# Substitutions in a minibinder against a Desulfovibrio cupin

Target, a cupin type-2 domain-containing protein from Desulfovibrio sp. TomC: MTFKDMLDLSGSELSVNALPAGVSVPFTHWHKRNEEVYVVLSGTGQFYVDGDEFAVAQGSVIRVSPAGERCLKADATSPLLYLCLQTEANSLVQATENDGVIVASKPSWL

Starting minibinder, 90 residues: NRAEVANGFGIPITVRVYVPLPNEIAEIVIEIEGLSLREAIELAREVLAEAEKVAGDEEAVEELFERLKRELRERFPGREVRIELIYYPR

Backbone model:
């Protein structure tokens, strides 16, 4: 992404996306390496992946593997506002407890 | 530093707003240096409201895009602002 040089993020990309009522993302697509996590912030819509369609609403979280051919739209009666987090699939090496290291230093409220 | 701060509190966030037209969908893509998630959500809602007003009218979409270029630079002084307008057939 051309703006990547302004914003030093090494392993993921985050977007806030808005579809007016009745509007679809205008293409279906997949990724070579990256998975995506969609988080619906408000509104209602339909999500498509690999021939399957299902309803989404505020609080829906959808993970799409790289090869998943995905699209989504806002319902006719509601716009759809959502986050999309994109990151390289299979890059999470261990469960958080095995990668996290507890240290002695503390903030003032501990 | 072990924490890199671009906007004081967050990771870089792109804002994307779609606008329906008779034979295409326009996508307005906005990136602003140091944009927090709260700011990104507010901006997305504001641009969505503007997009709904100009839906179906390509000239109005282009006028909105040019206005956003000016207004966002004024609203976020000292921050780099990049904005793109992309058309997709439908």
């Amino acid at each position: 992404m051309t703006f990547k040089d302004m914003l030093d993020l090494s392993g993921s990309e985050l977007s806030v996306n808005a579809l007016p009522a009745g509007v679809s993302v205008p293409f279906t697509h997949w990724h070579k390496r990256n998975e995506e996590v969609y988080v619906v912030l408000s509104g209602t819509g339909q999500f498509y992946v690999d021939g399957d369609e299902f309803a989404v609403a505020q609080g829906s979280v959808i993970r799409v593997s790289p090869a998943g051919e995905r699209c989504l739209k806002a319902d006719a009666t509601s716009p759809l506002l959502y986050l999309c987090l994109q990151t390289e699939a299979n890059s999470l090496v261990q469960a958080t407890e095995n990668d996290g290291v507890i240290v002695a230093s503390k903030p003032s409220w501990l | 530093n072990r924490a890199e701060v671009a906007n004081g509190f967050g990771i870089p966030i792109t804002v994307r707003v779609y606008v329906p037209l008779p034979n295409e969908i326009a996508e307005i893509v906005i990136e602003i240096e140091g944009l927090s998630l709260r700011e990104a959500i507010e901006l997305a809602r504001e641009v969505l409201a503007e997009a709904e007003k100009v839906a179906g009218d390509e000239e109005a979409v282009e006028e909105l895009f040019e206005r956003l270029k000016r207004e966002l630079r004024e609203r976020f002084p000292g921050r780099e602002v990049r904005i793109e307008l992309i058309y997709y057939p439908r």

The binder's first strand pairs with the target strand spanning Leu14 to Ala18. Its first helix covers target Val16, Leu41 and Leu81, while other side chains reach the target's N-terminal region and its loop around Pro26.

All structures and binding changes here are computed predictions, not experimental observations. Each round modifies the template, meaning the best design so far.

## Round 1: Glu4Asn + Pro12Met

In the binder's opening loop, Glu4 lies near target Asp8, and Pro12 touches target Leu7 and Leu9. Predicted affinity rises, and both substitutions enter the template. Asn4 has no stable partner, while Met12 meets target Phe3 and Leu7. Relief of charge repulsion, new hydrophobic packing or both may contribute.

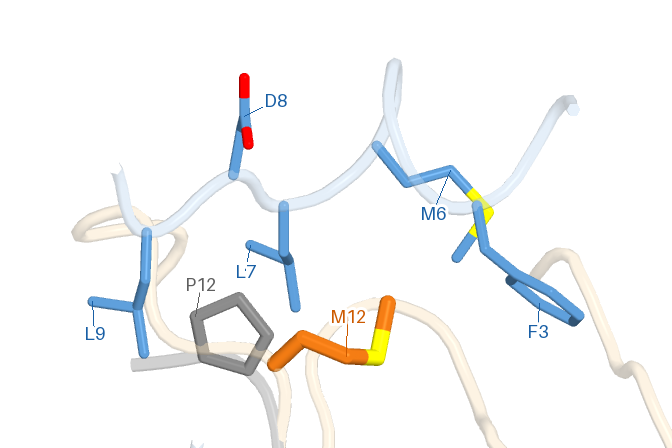
Pro12Met near target Phe3, Leu7 and Leu9, with the old side chain gray, the new one orange and target residues blue. Only one of the repeated predictions is pictured each time, with dashes for its possible hydrogen bonds; the description keeps to bonds found in a majority of the models.

## Round 2: Ile11Ala + Met12Pro

Loop residue Ile11 rests on target Leu9, and Met12 on target Phe3 and Leu7. This variant is predicted to bind far worse and is dropped. Ala11 still reaches target Leu9, while Pro12 meets target Phe3 and Lys4. The smaller side chains probably bury less hydrophobic surface.

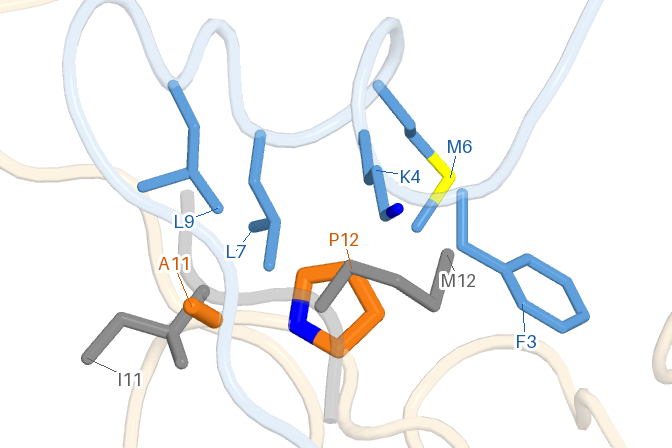
Ile11Ala + Met12Pro beside target Phe3, Lys4, Leu7 and Leu9.

## Round 3: Arg16Tyr + Tyr18Asp + Glu31Asp + Ala40Val

On the first strand, Arg16 touches target Asn17, and Tyr18 spans target Leu19, Val25 and Pro26. Glu31 and Ala40 meet target Phe3 and Val16, respectively. Predicted affinity falls sharply, so the template stays. Tyr16 adds target Ser15, but Asp18 loses target Val25 and Pro26, a plausible cost despite intact strand pairing.

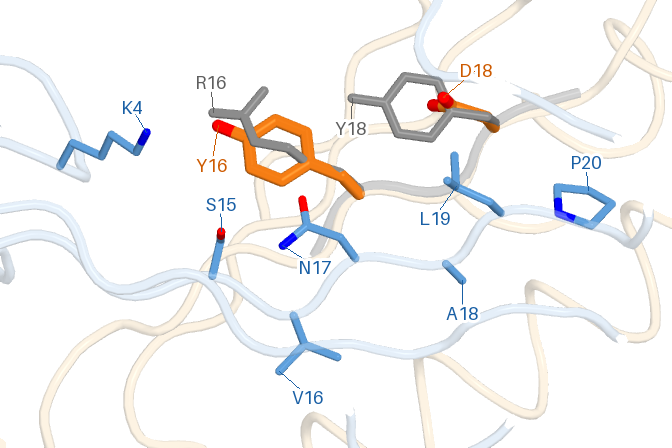
Arg16Tyr + Tyr18Asp along target Ser15 to Pro20.

## Round 4: Val17Ser + Ala40Tyr

Strand residue Val17 covers target Ala18, and helical Ala40 faces target Val16. The pair is predicted to be very damaging and is discarded. Both new side chains only graze those partners. Serine may be too polar here, or tyrosine too bulky.

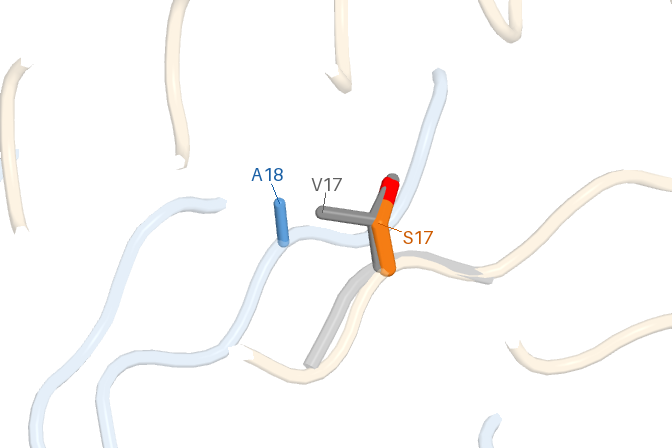
Val17Ser opposite target Ala18.

## Round 5: Val5Ala + Glu80Arg

Both positions lie in loops: Val5 has no lasting target contact, and Glu80 touches target Phe3. The design is superior by the score and becomes the template. Ala5 remains unengaged and Arg80 merely brushes target Met6, so the contacts do not explain the gain.

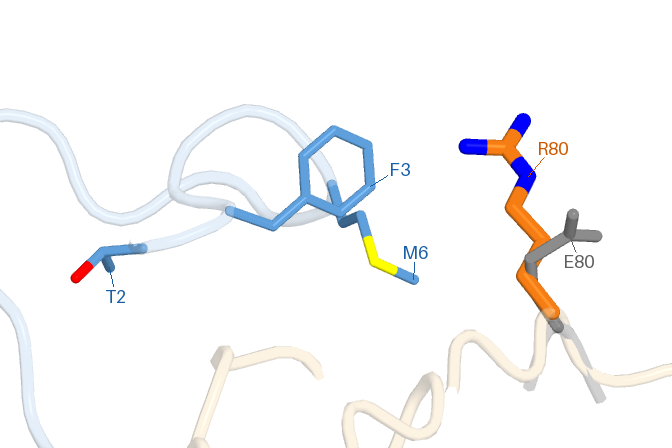
Glu80Arg near target Thr2, Phe3 and Met6.

## Round 6: Val17Trp + Pro20His

On the first strand, Val17 meets target Ala18 and Pro20 meets target Val23. Predicted binding is far worse, and neither substitution is kept. The complex cannot be modelled reliably, leaving the new contacts unknown. Crowding by tryptophan is one possibility.

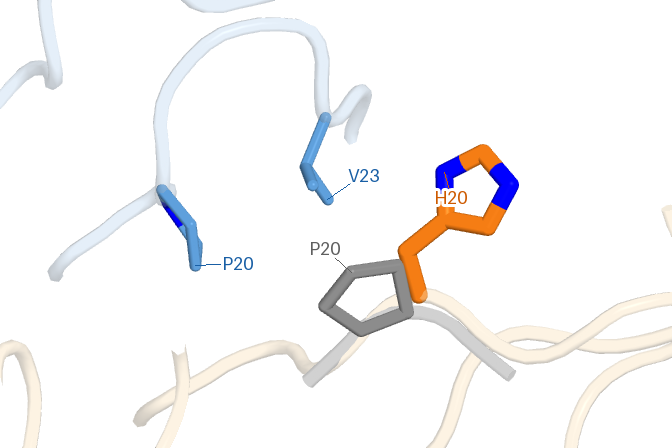
Pro20His with target Pro20 and Val23.

## Round 7: Ile11Phe + Ile13His + Tyr18Pro + Glu52Ser

Ile11 and Ile13 contact target Leu9 and Leu14, Tyr18 pairs with target Ala18, and helical Glu52 skims target Pro20. The set is predicted to diminish binding greatly and is dropped. Phe11 and His13 keep their partners, but Pro18 loses the backbone bond and target Pro26. Proline lacks an amide hydrogen, which likely weakens the pairing.

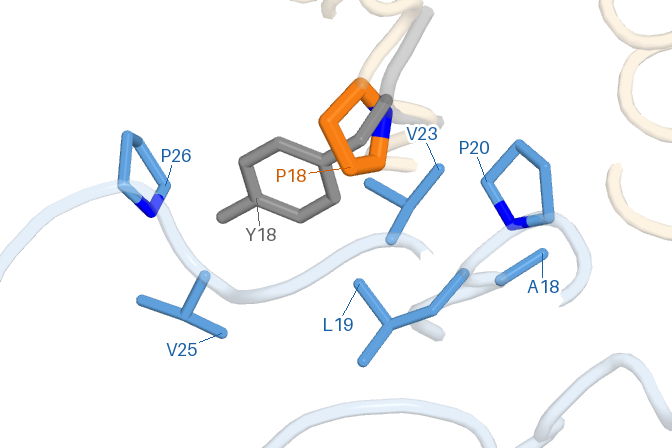
Tyr18Pro among target Ala18, Leu19, Val23 and Pro26.

## Round 8: Asn4Asp + Val15Thr + Arg16Glu + Arg45Lys

In this template Asn4 hydrogen-bonds to target Asp8, Val15 grazes target Val16, and Arg16 and Arg45 touch target Asn17 and Leu81. Predicted affinity falls, leaving the template unchanged. Asp4 loses its bond, while the other three hold their contacts. The added carboxylates may be repelled by target Asp8 and Glu13.

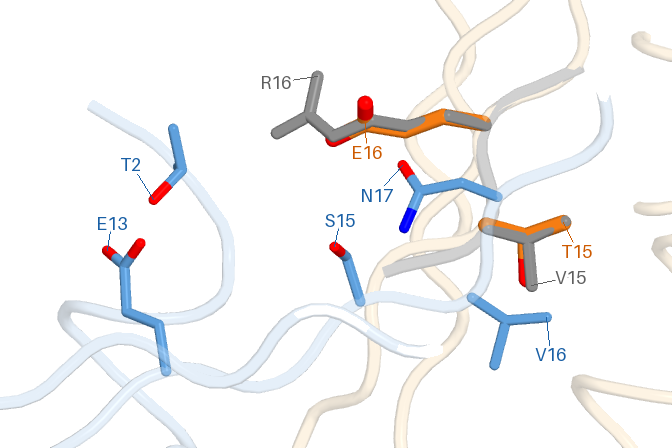
Val15Thr + Arg16Glu near target Glu13, Val16 and Asn17.

## Round 9: Arg45Phe + Arg82Ser

Helical Arg45 lies against target Leu81, and Arg82, on the third strand, against target Phe3. The variant is inferior by the score and is set aside. Phe45 keeps its partner but Ser82 has none, so lost reach may account for the decline.

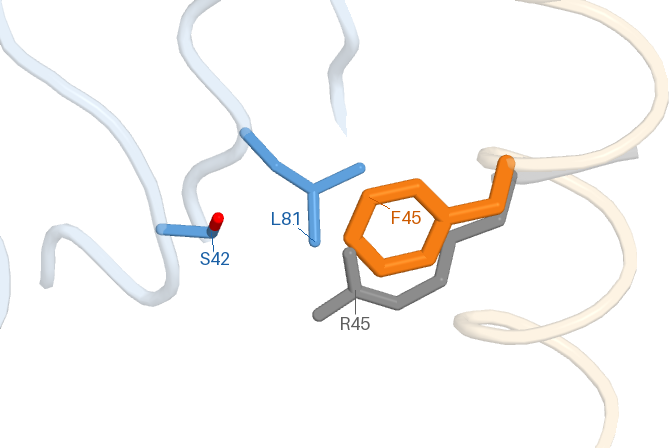
Arg45Phe beside target Ser42 and Leu81.

## Round 10: Gly10Met + Ile11Tyr + Thr14Ile + Arg45Gln

Gly10 skims target Leu7 and Asp8, while Ile11, Thr14 and Arg45 contact target Leu9, Ser15 and Leu81, respectively. The combination is predicted to bind worse and is not retained. Ile14 adds target Glu13, but Tyr11 leaves target Leu9 and, like Met10, only brushes target Leu7. Looser loop packing may be responsible.

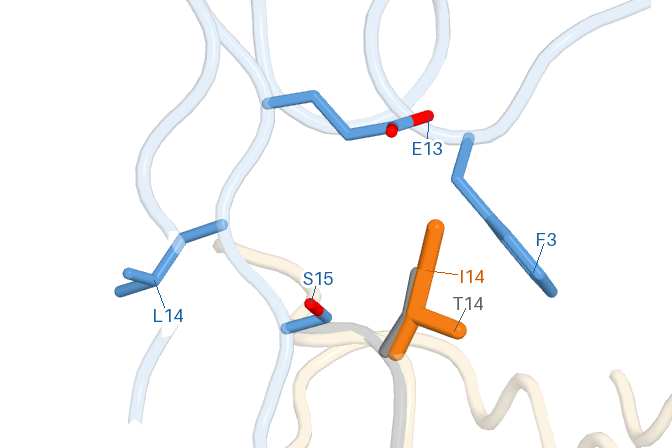
Thr14Ile facing target Glu13, Leu14 and Ser15.

## Round 11: Ile11Glu + Arg45Glu

Ile11 and Arg45 sit against target Leu9 and Leu81. These substitutions are predicted to be damaging, so the template stands. Glu45 preserves its contact, whereas Glu11 disengages, probably because a carboxylate is a poor partner for leucine.

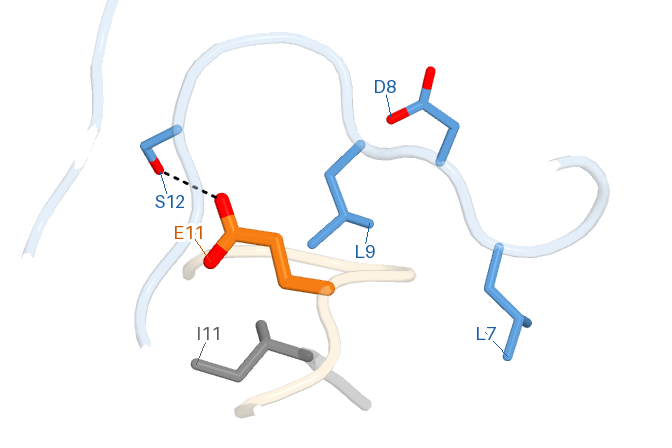
Ile11Glu near target Leu7, Asp8 and Leu9.

## Round 12: Tyr18Lys + Glu31Asn + Ile41Leu + Glu52Ile

Tyr18 reaches target Pro26, Glu31 meets target Phe3, helical Ile41 bridges target Val16 and Leu41, and Glu52 grazes target Pro20. Predicted affinity falls, and the set is dropped. Lys18 loses target Pro26, binder Leu41 loses target Leu41, and Ile11 slips off target Leu9. Reduced hydrophobic coverage is a likely cause.

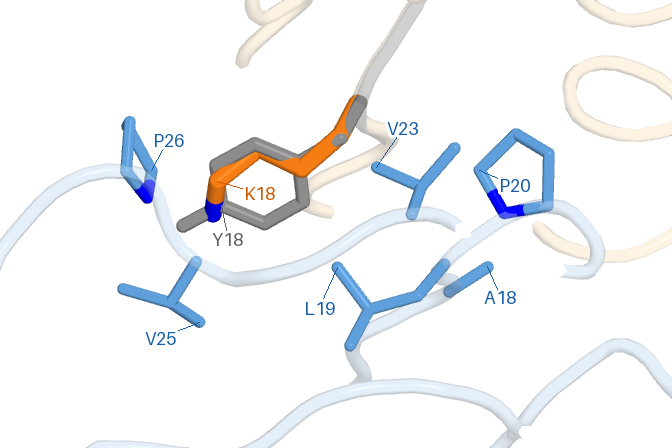
Tyr18Lys beside target Leu19, Val25 and Pro26.

## Round 13: Pro20Gly + Glu58Arg + Arg80Leu + Arg90Gln

Pro20 rests on target Val23 and Arg80 brushes target Met6, while Glu58 in the second helix and terminal Arg90 lack stable partners. The set is predicted to boost binding and joins the template. Gln90 lies against target Pro26 and hydrogen-bonds to its backbone. Gly20 largely cedes target Val23 to binder Ile25, Tyr18 regains target Val25, and Arg58 and Leu80 are unengaged. A closer fit to this target loop may explain the gain, though no substitution is isolated.

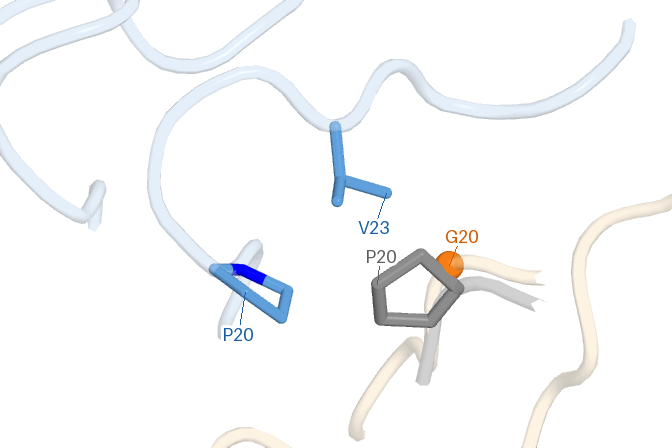
Pro20Gly near target Pro20 and Val23.

## Round 14: Val15Ile + Leu48Phe

Val15 lightly contacts target Val16, and helical Leu48 nestles among target Ala18, Pro20 and Pro79. The pair is predicted to bind worse and is left out. Phe48 adds target Leu19, but Val17 loses target Ala18, Tyr18 loses target Val25, and Gln90 loses its hydrogen bond. The ring may wedge its neighbours away.

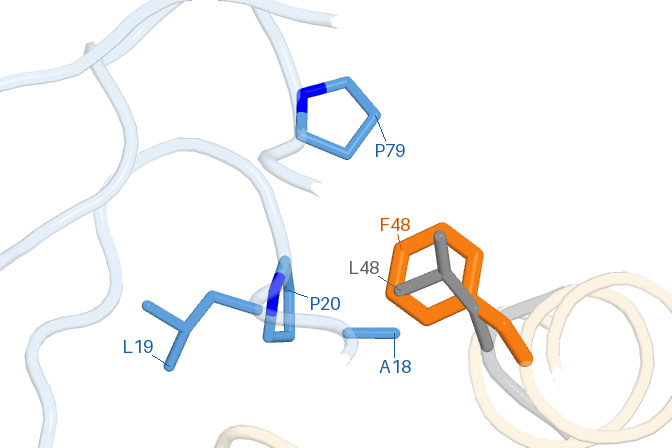
Leu48Phe among target Ala18, Leu19, Pro20 and Pro79.

## Round 15: Arg16Glu + Ile25Phe

Arg16 now hydrogen-bonds to target Ser15, and Ile25, on the second strand, covers target Val23 and Pro26. Predicted affinity falls steeply, so the template remains. Glu16 loses that bond, and although Phe25 keeps both partners, Gln90 leaves target Pro26. Charge reversal near target Glu13 and crowding by the ring could each contribute.

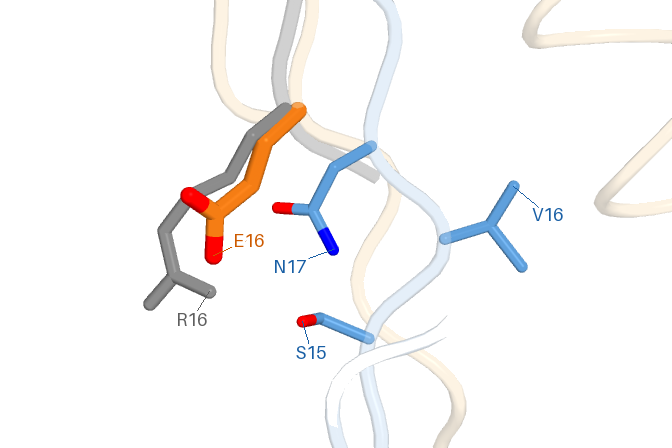
Arg16Glu opposite target Ser15, Val16 and Asn17.

## Round 16: Thr14Gln + Tyr18Phe + Ile41Trp + Leu48Phe

Thr14 touches target Ser15, Tyr18 reaches target Val25 and Pro26, and Ile41 and Leu48 cover target Val16 and Ala18. The result is far inferior by the score and is discarded. Gln14 gains a hydrogen bond to target Glu13, but Phe18 loses target Val25, Trp41 trades target Val16 for Leu81, and binder Val17 and Gln90 lose their packing. Extra bulk on the helix may pry the surfaces apart.

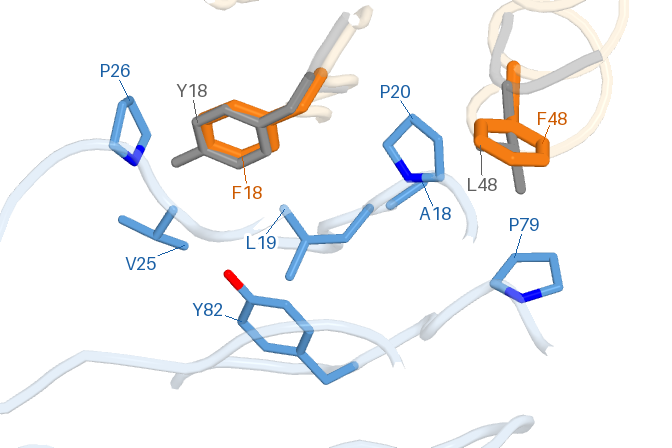
Tyr18Phe + Leu48Phe near target Ala18, Val25, Pro26 and Pro79.

## Round 17: Thr14Phe + Arg16Met

Thr14 lies against target Ser15, while Arg16 hydrogen-bonds to it and touches target Asn17. The pair is predicted to diminish binding and is not adopted. Backbone pairing persists and Phe14 adds target Glu13, but Met16 loses the side-chain bond and target Asn17. This polar face probably prefers polar partners.

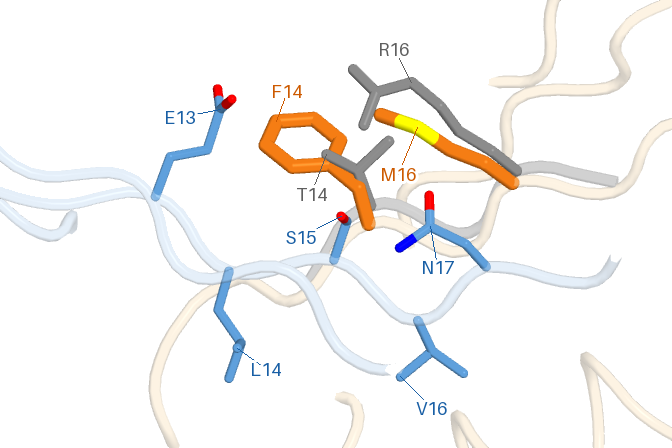
Thr14Phe + Arg16Met along target Glu13 to Asn17.

## Round 18: Ile13Leu + Glu52Lys

Loop residue Ile13 contacts target Leu14 and Ser15, and Glu52 skims target Pro20, Ala21 and Pro79. The variant is predicted to bind much worse and is dropped. Leu13 retains only target Leu14, and Lys52 has no stable partner. These modest changes do not explain so large a decline.

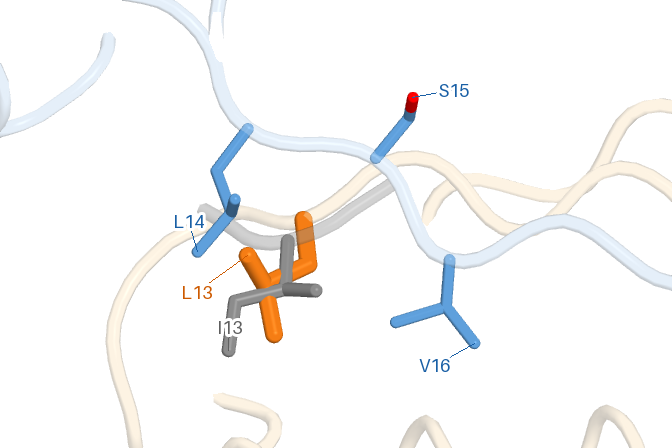
Ile13Leu beside target Leu14, Ser15 and Val16.

## The resulting design

The best design is the round 13 template, predicted to bind far better than the start. It carries Glu4Asn + Val5Ala + Pro12Met + Pro20Gly + Glu58Arg + Glu80Leu + Arg90Gln.

Final sequence: NRANAANGFGIMITVRVYVGLPNEIAEIVIEIEGLSLREAIELAREVLAEAEKVAGDREAVEELFERLKRELRERFPGRLVRIELIYYPQ

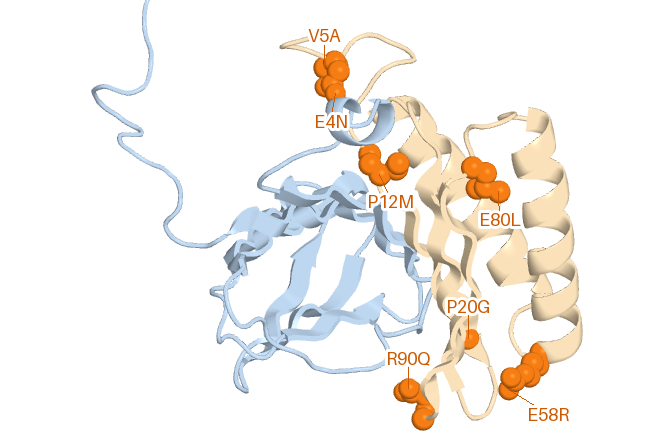
The final complex, with the target pale blue, the binder pale orange and side chains that differ from the start as orange spheres.

## What this target wants from a binder

The predictions favor a strand paired through binder positions 14, 16 and 18 with target Leu14, Val16 and Ala18. Side-chain preferences are inferences, since every round combines substitutions. Polar Thr14 and Arg16 suit the target strand's polar face, while Tyr18 extends to target Val25 and Pro26.

Around this strand, the predictions favor medium aliphatic side chains at binder Ile11, Ile13, Val17, Ile25, Ile41 and Leu48, with long Arg45 against target Leu81 and hydrogen-bonded to target Ser42. At the edges, they favor neutral Asn4 together with Met12, and small Gly20 together with Gln90, a hydrogen-bond donor to the backbone of target Pro26.

They argue against acidic residues at binder positions 4, 11 and 16, replacing Tyr18, and aromatic bulk at 17, 25, 40, 41 or 48. Even a larger side chain that gains a contact can leave predicted affinity lower when its neighbours lose theirs.